# Refining an antibody against a bacterial CPCC domain

The target is a bacterial cysteine-rich CPCC domain-containing protein. Its site combines short strands, helical surfaces and loops, mixing hydrophobic and acidic side chains. The binder is an antibody Fv.

Target sequence: MYPCQCCGYLTLGENTRDTYEICDVCFWEDDVVQNYDPNFSGGANDPSLNDAKNNYIKYKVADKKNKKFVRNPYSHEIPKK

Starting design: VH: QVQLVQSGAEVKKPGSSVKVSCKVSGGTFRRYPINWVRQAPGQGLEWMGRIVSVPDSGNYAQKFQGRVTITADESTSTAYMELSSLRSEDTAVYYCAREQSGEGLGIWGQGTMVTVSS VL: DIQMTQSPSSLSASVGDRVTITCQASQDLFKFLNWYQHKPGKAPNLLISDASKLQTGVPSRFSGSGSGTHFTFTISSLQPEDIATYYCQHPLEKGAYTFGQGTKLEIK

Computed backbone of the complex, before any changes:
Amino acid sequence: MYPCQCCGYLTLGENTRDTYEICDVCFWEDDVVQNYDPNFSGGANDPSLNDAKNNYIKYKVADKKNKKFVRNPYSHEIPKK
Amino acid sequence: QVQLVQSGAEVKKPGSSVKVSCKVSGGTFRRYPINWVRQAPGQGLEWMGRIVSVPDSGNYAQKFQGRVTITADESTSTAYMELSSLRSEDTAVYYCAREQSGEGLGIWGQGTMVTVSS
Amino acid sequence: DIQMTQSPSSLSASVGDRVTITCQASQDLFKFLNWYQHKPGKAPNLLISDASKLQTGVPSRFSGSGSGTHFTFTISSLQPEDIATYYCQHPLEKGAYTFGQGTKLEIK
């Protein structure tokens, strides 16, 4: 499992990074372009990665329009220190 | 390994609708958008739209907005593409496709030939 | 919208020839441009990712280069099985997969 670039929880599977996989916790799509340029908006996600991180802090979702699709992280999705 | 298996070929009349299915096996359906791409005879590859497994997260190319509806059924791991008000220029092979580890559309269905004729 | 133009639209070449196809974009794509091969009756086949990364199982005669707005796809020694239409594609718009218009490659 790999961390979501937006929320940091271990929600991305298949043992690869930048996969266009969608995080169930924050609903960030793992868009390689937006990961490469964190200020790039209008990719697979409307907000940029930096904006999505701020949205997650405030609203617990990468983009507010997707709020009804998210969930809390499972215990195994929380990174260990 | 992930496989995409599409429904069989269809022959349709102008003005009708077609609904093509794409079943995902051997992988996670919910986590990856399913894309639809077509090729009409003598034409290039044309992206039509995509769906995430939740029903309200479809995204369509402007050319098809209003005529295409892409849906997903997570319980059967199946995506559907429905194209309405069919015309002869909609005669094409329709593919479903998915990302291969962020490296582009590397996983494709076998294609579904849709023929629109009188 | 980001415009893409492939050149040439079609070409004929002999077995053993070096073939070059270009893709030009109206905006900076960084390195995020992919190349596909499409043969009639088969699904499209992803050959090259991120301008230059050759996909597993793709013959080494295929290569890609470029960044920004200008990208090149090369077949170093054309083989008979390389008859196909080739497409560039970028992923930079709203989850879309934007394809170039294609280059039809034929053997003389």
């Amino acid at each position: 499992m790999y961390p979501c670039q937006c929320c940091g929880y271990l929600t991305l599977g298949e043992n690869t990074r930048d996969t266009y996989e969608i995080c169930d916790v924050c609903f960030w799509e793992d868009d390689v372009v937006q990961n490469y340029d964190p200020n790039f908006s209008g990719g697979a996600n409307d907000p940029s990665l930096n904006d999505a991180k701020n949205n997650y802090i405030k609203y617990k979702v990468a983009d507010k329009k997707n709020k009804k699709f998210v969930r809390n992280p499972y215990s195994h999705e929380i990174p260990k220190k | 390994q992930v496989q995409l298996v599409q429904s069989g070929a269809e022959v349709k009349k102008p003005g009708s609708s077609v609904k093509v299915s794409c079943k995902v096996s051997g992988g996670t359906f919910r986590r990856y958008p399913i894309n639809w791409v077509r090729q009409a005879p003598g034409q290039g590859l044309e992206w039509m739209g995509r769906i995430v497994s939740v029903p309200d997260s479809g995204n369509y190319a402007q050319k098809f907005q209003g005529r295409v509806t892409i849906t997903a059924d997570e319980s059967t791991s199946t995506a559907y593409m429905e194209l309405s008000s069919l015309r002869s220029e909609d005669t094409a092979v329709y593919y479903c496709a998915r990302e291969q580890s962020g490296e582009g559309l590397g996983i494709w269905g076998q294609g579904t030939m849709v023929t629109v004729s009188s | 919208d980001i415009q893409m133009t492939q050149s040439p639209s079609s070409l004929s070449a002999s077995v053993g020839d070096r073939v070059t196809i270009t893709c030009q974009a109206s905006q900076d794509l960084f390195k995020f441009l992919n190349w596909y091969q499409h043969k009639p009756g088969k699904a499209p086949n992803l050959l090259i990712s991120d301008a230059s990364k050759l996909q597993t199982g793709v013959p080494s005669r295929f290569s890609g280069s470029g960044s920004g707005t200008h990208f090149t796809f090369t077949i170093s020694s054309l083989q008979p099985e390389d008859i196909a239409t080739y497409y560039c594609q970028h992923p930079l718009e709203k989850g879309a997969y934007t394809f170039g218009q294609g280059t039809k490659l034929e053997i003389k």

All structures and outcomes here are computed predictions, not laboratory measurements. Antibody residues carry H: for heavy or L: for light and are numbered sequentially along each chain; target residues have no prefix. Each round is compared with the current lead, initially the starting design.

## Round 1: H:Pro33 to Glu, H:Gly102 to Ser, L:Phe32 to Trp, L:Leu92 to His

After these changes, does the antibody bind more or less avidly?

Prediction: Less avidly, it seems, and no reliable complex emerges. In the lead, H:Pro33 rests on Ile22, while L:Phe32 and L:Leu92 cover the helix around Val33. Added charge or bulk may disturb these hydrophobic contacts.

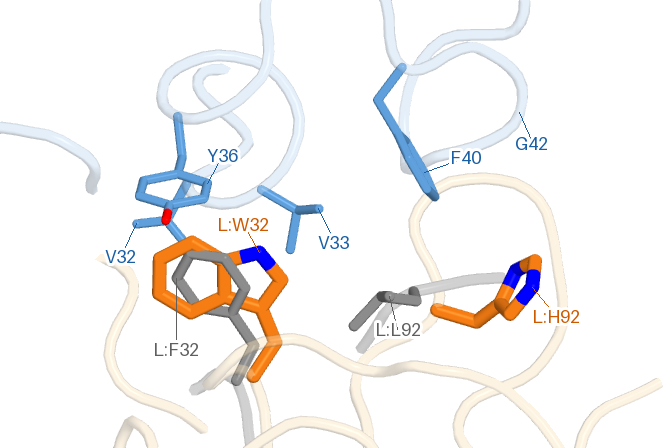
L:Phe32 to Trp and L:Leu92 to His, overlaid on the lead's pose near Val32, Val33 and Tyr36, with old side chains gray, new ones orange and target residues blue. In every panel, a dashed line is a polar contact in that particular model; the discussion ignores those that don't recur across predictions.

## Round 2: H:Arg31 to Asn, H:Arg50 to Tyr, L:Glu93 to Leu, L:Lys94 to Thr

Does this set compromise recognition?

Prediction: Yes, severely, leaving the binding mode uncertain. H:Arg31 in CDR-H1 and H:Arg50 in CDR-H2 form salt bridges with Glu21 and Glu29, respectively. Neutral replacements cannot supply that charge, though the blame cannot be divided.

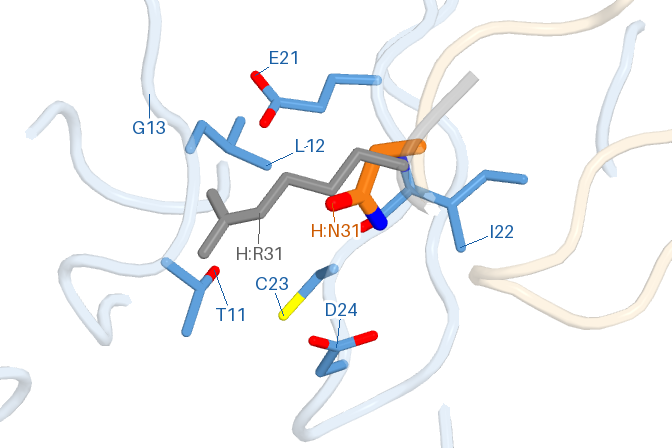
H:Arg31 to Asn, overlaid on the lead's pose near Thr11, Glu21, Ile22 and Asp24.

## Round 3: H:Ser101 to Gly, L:Phe30 to Met, L:Phe32 to Thr, L:Lys94 to Phe

How would these changes alter engagement with the target?

Prediction: They greatly weaken it, and no dependable arrangement appears. Both CDR-L1 phenylalanines lie against Tyr36, and L:Phe32 also covers Val32 and Val33. A small, polar threonine plausibly leaves that surface uncovered.

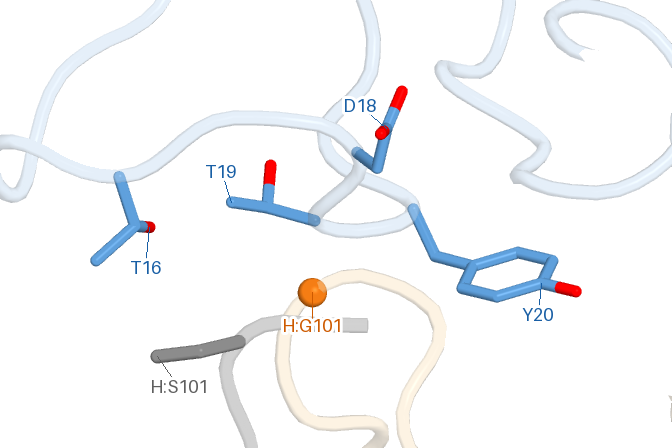
H:Ser101 to Gly, overlaid on the lead's pose near Thr16, Asp18, Thr19 and Tyr20.

## Round 4: H:Arg30 to Lys, L:Gly95 to Asp

What is the expected binding outcome of this pair?

Prediction: Probably much diminished binding, with no trustworthy pose. H:Arg30 pairs with Asp24, and lysine keeps the charge but lacks arginine's branched tip. L:Gly95 in CDR-L3 hydrogen-bonds backbone to backbone with Gly43, an approach that aspartate might obstruct.

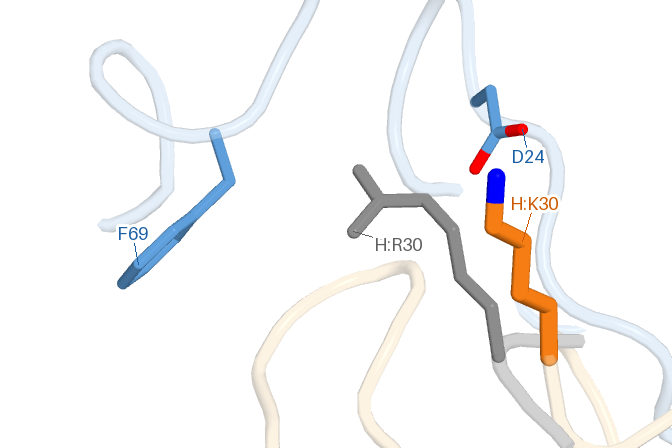
H:Arg30 to Lys, overlaid on the lead's pose near Asp24 and Phe69.

## Round 5: H:Arg31 to Asn, H:Val54 to Pro, H:Pro55 to Thr, L:Pro91 to Val

With these changes, is binding more or less avid?

Prediction: More avid, it seems, and this becomes the current lead. H:Asn31 gives up arginine's links to Thr11 and Glu21, keeps the backbone bond to Ile22 and adds a hydrogen bond to Asp24. In CDR-H2, position 54 shifts from Phe69 to Phe27, while H:Thr55 meets both rings. Better coverage of this aromatic patch may contribute. Evidently H:Asn31, also present in round 2, is tolerable in this company.

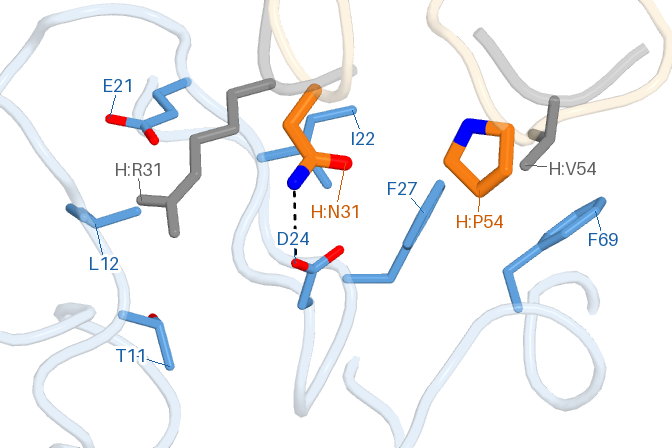
H:Arg31 to Asn and H:Val54 to Pro, near Glu21, Ile22, Asp24, Phe27 and Phe69.

## Round 6: H:Tyr32 to Phe, H:Glu103 to Pro, L:Glu93 to Gly

Do these changes compromise recognition?

Prediction: No, recognition improves, and all are carried forward. H:Phe32 stays against Glu21 but loses tyrosine's hydrogen bond to it and the contact with Glu14. In CDR-H3, H:Pro103 reaches Asp18 and Val32, where glutamate had no stable contact. Removing negative charges may also suit this acidic target.

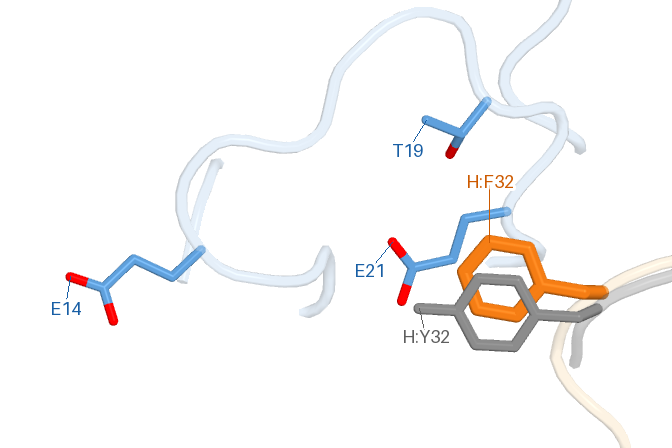
H:Tyr32 to Phe, beside Glu14, Thr19 and Glu21.

## Round 7: L:Lys31 to Arg, L:Leu33 to Val

How would this pair affect engagement?

Prediction: It strengthens engagement, giving a new lead. Neither CDR-L1 position touches the target consistently, before or after, so the contacts do not explain the gain.

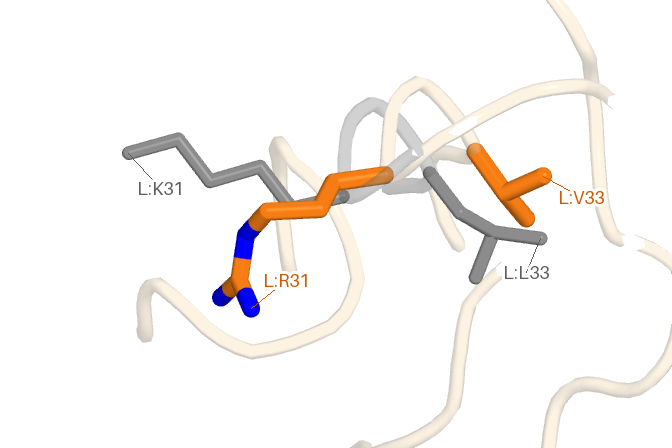
L:Lys31 to Arg and L:Leu33 to Val, with no target residue near enough to draw.

## Round 8: H:Asn31 to Leu, H:Phe32 to Val, L:Phe30 to Tyr, L:Phe32 to Trp

What binding outcome is expected from this set?

Prediction: Probably greatly diminished binding. H:Leu31 touches Ile22, Asp24 and Phe27 but loses asparagine's hydrogen bonds, and H:Val32 loses the ring's contacts with Tyr20 and Glu21. The new light-chain aromatics keep their partners, so CDR-H1 is the likelier cause.

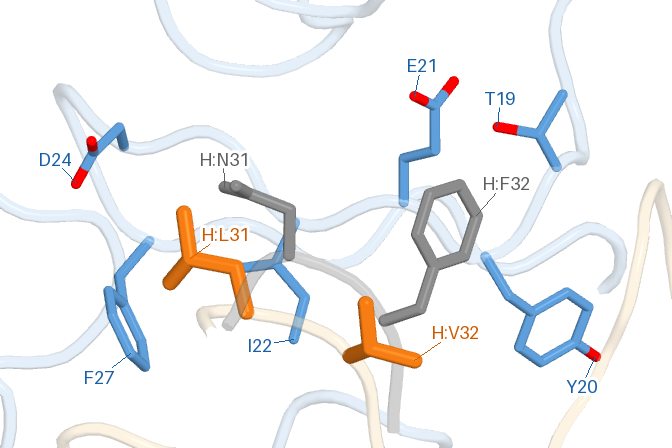
H:Asn31 to Leu and H:Phe32 to Val, near Tyr20, Glu21, Ile22 and Asp24.

## Round 9: L:Leu92 to Asp, L:Tyr97 to Trp

After these CDR-L3 changes, does the antibody bind more or less avidly?

Prediction: Far less avidly, it seems. L:Leu92 nestles against Val33 and Phe40, whereas aspartate makes no lasting contact, as might be expected of a charge facing hydrophobic groups. L:Trp97 only grazes Tyr20, as tyrosine does, but H:Phe32 and H:Pro103 lose touch with that ring.

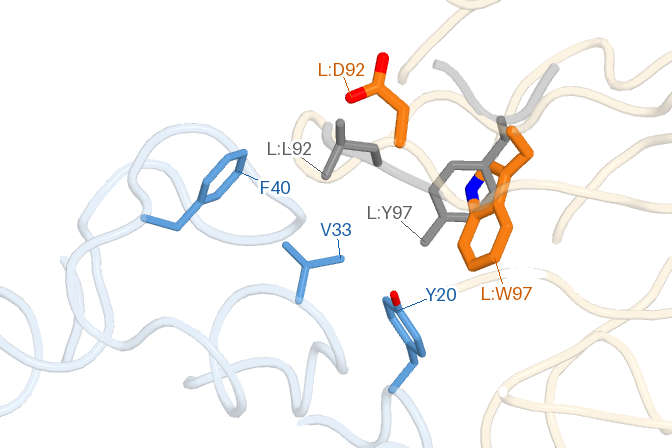
L:Leu92 to Asp and L:Tyr97 to Trp, near Tyr20, Val33 and Phe40.

## Round 10: H:Asn31 to Gly, H:Thr55 to Lys, L:Phe32 to Lys

Does this trio compromise recognition?

Prediction: Yes, badly, and the complex cannot be placed reliably. Glycine has no side chain to bond with Asp24. The lysines bring charge to positions facing Phe27 and Phe69, and Val32, Val33 and Tyr36, probably a poor match.

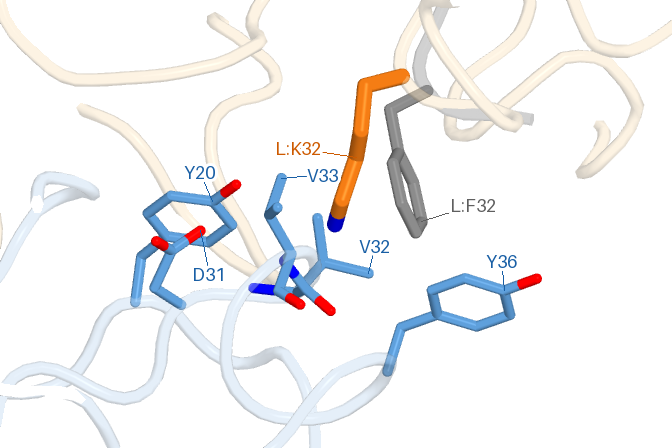
L:Phe32 to Lys, overlaid on the lead's pose near Val32, Val33 and Tyr36.

## Round 11: H:Pro33 to Glu, H:Pro54 to Ala

How would replacing these prolines alter engagement?

Prediction: It sharply weakens engagement, with no convincing pose. H:Pro33 lies against Ile22 and Glu29, which could repel an incoming glutamate. Alanine offers Phe27 and Phe69 less surface than H:Pro54, and both loops may lose rigidity.

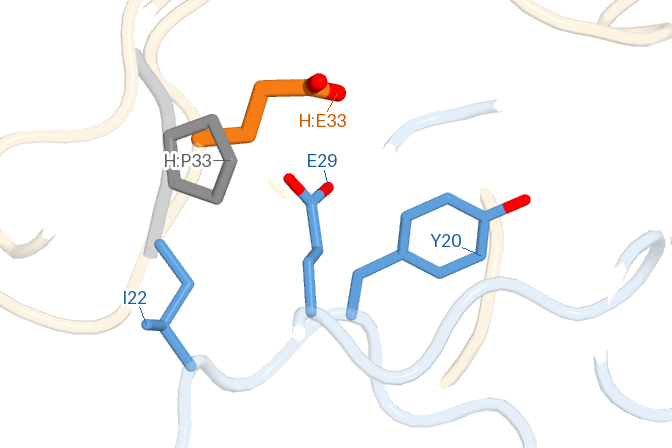
H:Pro33 to Glu, overlaid on the lead's pose near Tyr20, Ile22 and Glu29.

## Round 12: H:Arg50 to Pro, H:Val52 to Pro, H:Ser101 to Gly, H:Gly102 to Glu

What is the expected outcome for binding?

Prediction: Probably far poorer binding, with the geometry unresolved. The prolines remove Glu29's salt-bridge partner and may distort CDR-H2 where H:Val52 meets Ile22 and Phe27. H:Gly102 bonds to the Thr19 backbone, so glutamate would sit near acidic Asp18.

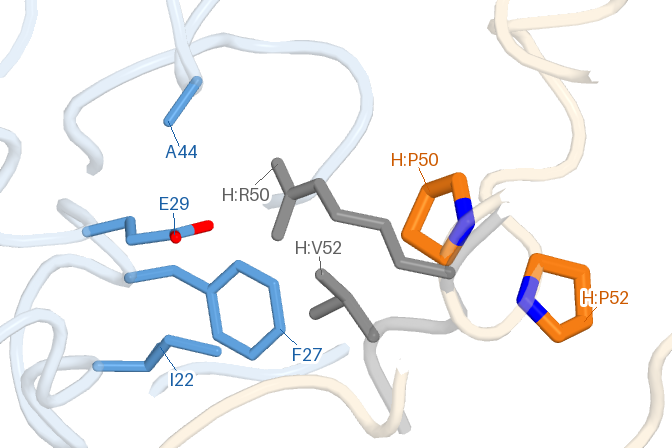
H:Val52 to Pro and H:Arg50 to Pro, overlaid on the lead's pose near Ile22, Phe27 and Glu29.

## Round 13: H:Ser53 to Thr, H:Gly102 to Ala

After this pair, is binding more or less avid?

Prediction: Apparently neither; binding looks about unchanged, and the current lead stays. Position 53 remains out of steady contact. H:Ala102 loses the backbone bond to Thr19, but H:Pro33 and L:Val91 gain contact with Tyr20, perhaps offsetting this and other losses.

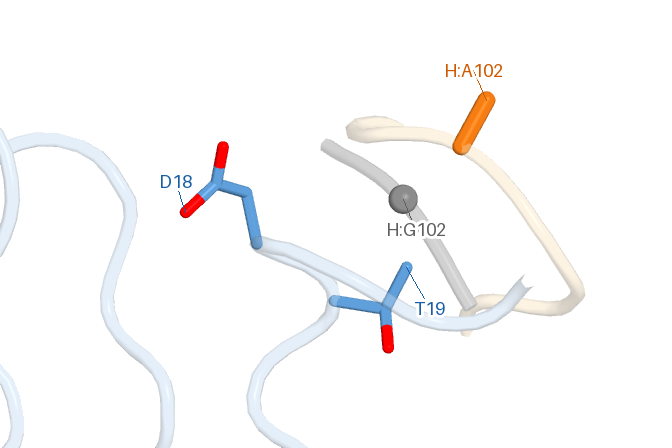
H:Gly102 to Ala, beside Asp18 and Thr19.

## Round 14: H:Thr28 to Ser, H:Gln100 to Gly, L:Phe30 to Val, L:Lys53 to Arg

Do these changes compromise recognition?

Prediction: No, recognition improves, and this becomes the current lead. L:Val30 keeps the contact with Tyr36, which L:Arg31 now joins. H:Gly100 brushes Thr19 and its neighbor H:Glu99 settles against it. Smaller side chains may allow a closer fit; the other changed positions make no steady contact.

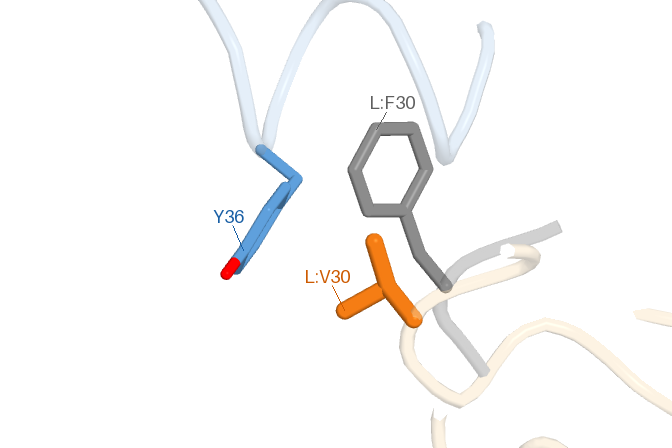
L:Phe30 to Val, beside Tyr36.

## Round 15: H:Arg30 to Tyr, H:Asn31 to Gly, H:Arg50 to Lys, H:Pro103 to Tyr

How would this set affect engagement?

Prediction: It weakens engagement greatly, and no reliable structure results. The side chains that bond to Asp24 both disappear, and Glu29's partner is altered. Tyrosine may also be too bulky where H:Pro103 meets Asp18.

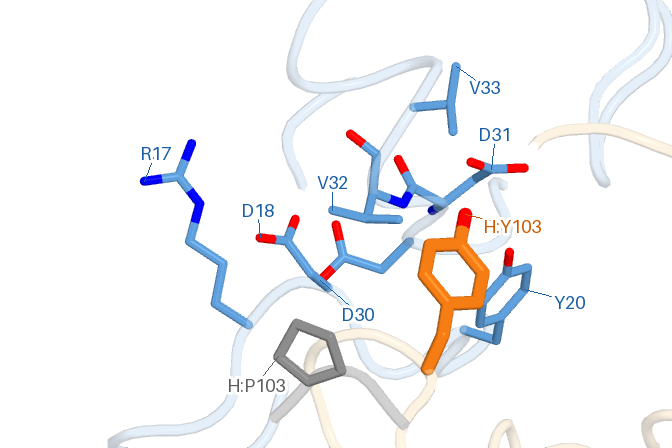
H:Pro103 to Tyr, overlaid on the lead's pose near Asp18, Tyr20 and Val32.

## Round 16: H:Asn31 to Gly, H:Pro33 to Asp, L:Tyr97 to Trp

What binding outcome should be expected here?

Prediction: Probably much diminished binding, with an uncertain pose. Asparagine's side-chain bonds go, and an acid replaces the proline lying against Tyr20 and Ile22. This echoes the glutamate variants at H:Pro33, though none isolates that position.

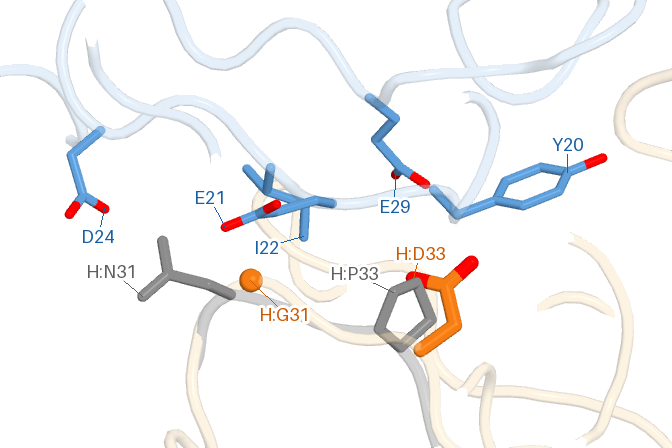
H:Asn31 to Gly and H:Pro33 to Asp, overlaid on the lead's pose near Tyr20, Ile22, Asp24 and Glu29.

## Round 17: H:Phe32 to Pro, L:Val30 to Phe, L:Phe32 to Asp

With this trio, does the antibody bind more or less avidly?

Prediction: Much less avidly, it seems, with no credible complex. Earlier leads accommodate L:Phe30, so suspicion falls on proline replacing the ring against Glu21, and on aspartate facing Val32, Val33 and Tyr36.

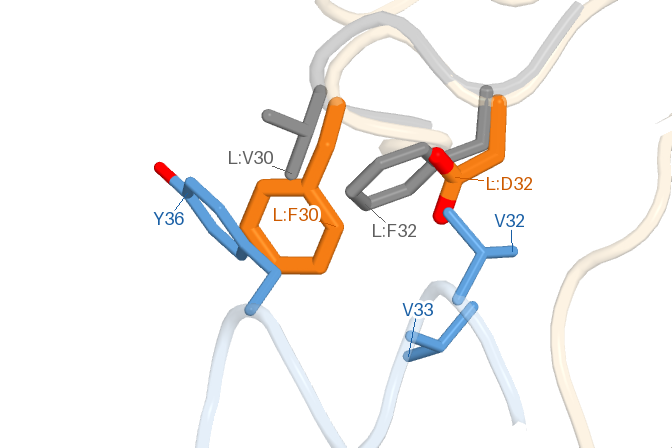
L:Phe32 to Asp and L:Val30 to Phe, overlaid on the lead's pose near Val32, Val33 and Tyr36.

## Round 18: H:Val52 to Trp, H:Pro54 to Met, L:Gly93 to Thr

Does this set compromise recognition?

Prediction: Yes, heavily. H:Trp52 keeps Ile22 and Phe27 and adds a hydrogen bond to Glu29, H:Met54 extends to Phe69, and L:Thr93 meets Phe40. These gains do not explain the decline. H:Pro33 and L:Val91 lose Tyr20, however, suggesting that the extra bulk shifts the fit.

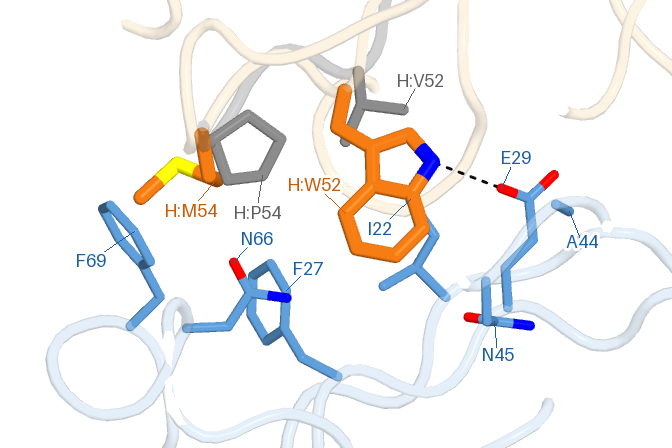
H:Val52 to Trp and H:Pro54 to Met, near Ile22, Phe27, Glu29 and Phe69.

## The final design

The best design is the round 14 lead, combining the changes of rounds 5, 6, 7 and 14. It is predicted to bind far better than the start, with a confidently modelled interface.

Final sequence: VH: QVQLVQSGAEVKKPGSSVKVSCKVSGGSFRNFPINWVRQAPGQGLEWMGRIVSPTDSGNYAQKFQGRVTITADESTSTAYMELSSLRSEDTAVYYCAREGSGPGLGIWGQGTMVTVSS VL: DIQMTQSPSSLSASVGDRVTITCQASQDLVRFVNWYQHKPGKAPNLLISDASRLQTGVPSRFSGSGSGTHFTFTISSLQPEDIATYYCQHVLGKGAYTFGQGTKLEIK

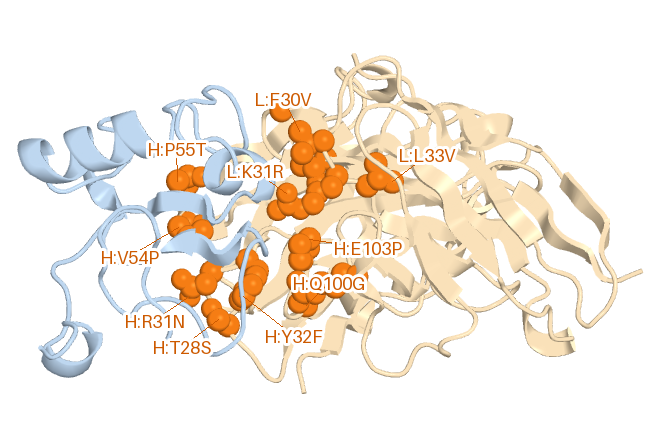
The whole final complex, with the target pale blue, the antibody pale orange and side chains that differ from the start as orange spheres.

## What this target wants

Because changes always come in groups, preferences at single positions remain inferences. The predictions favor matching the target's acids: H:Arg30 and hydrogen-bonding H:Asn31 at Asp24, H:Arg50 at Glu29, and L:Lys94 at Asp46. Backbone bonds from H:Asn31 to Ile22 and from L:Lys94 to Gly42 and Gly43 complete this polar framework.

They favor compact, uncharged side chains over Tyr20, Ile22, Phe27 and Phe69, supplied by H:Pro33, H:Val52, H:Pro54, H:Thr55 and L:Val91. Rings suit H:Phe32 against Glu21 and L:Phe32 against Val32, Val33 and Tyr36, while valine suffices at L:Val30. CDR-H3 fares well with small residues or proline near Asp18 and Thr19.

The predictions argue against charges on the hydrophobic patches, acids in place of H:Pro33 or L:Leu92, stripping away H:Asn31's hydrogen bonds, and enlarging CDR-H2 simply to add contact. L:Asp50 still sits near like-charged Asp18, a possible weakness that remains untested.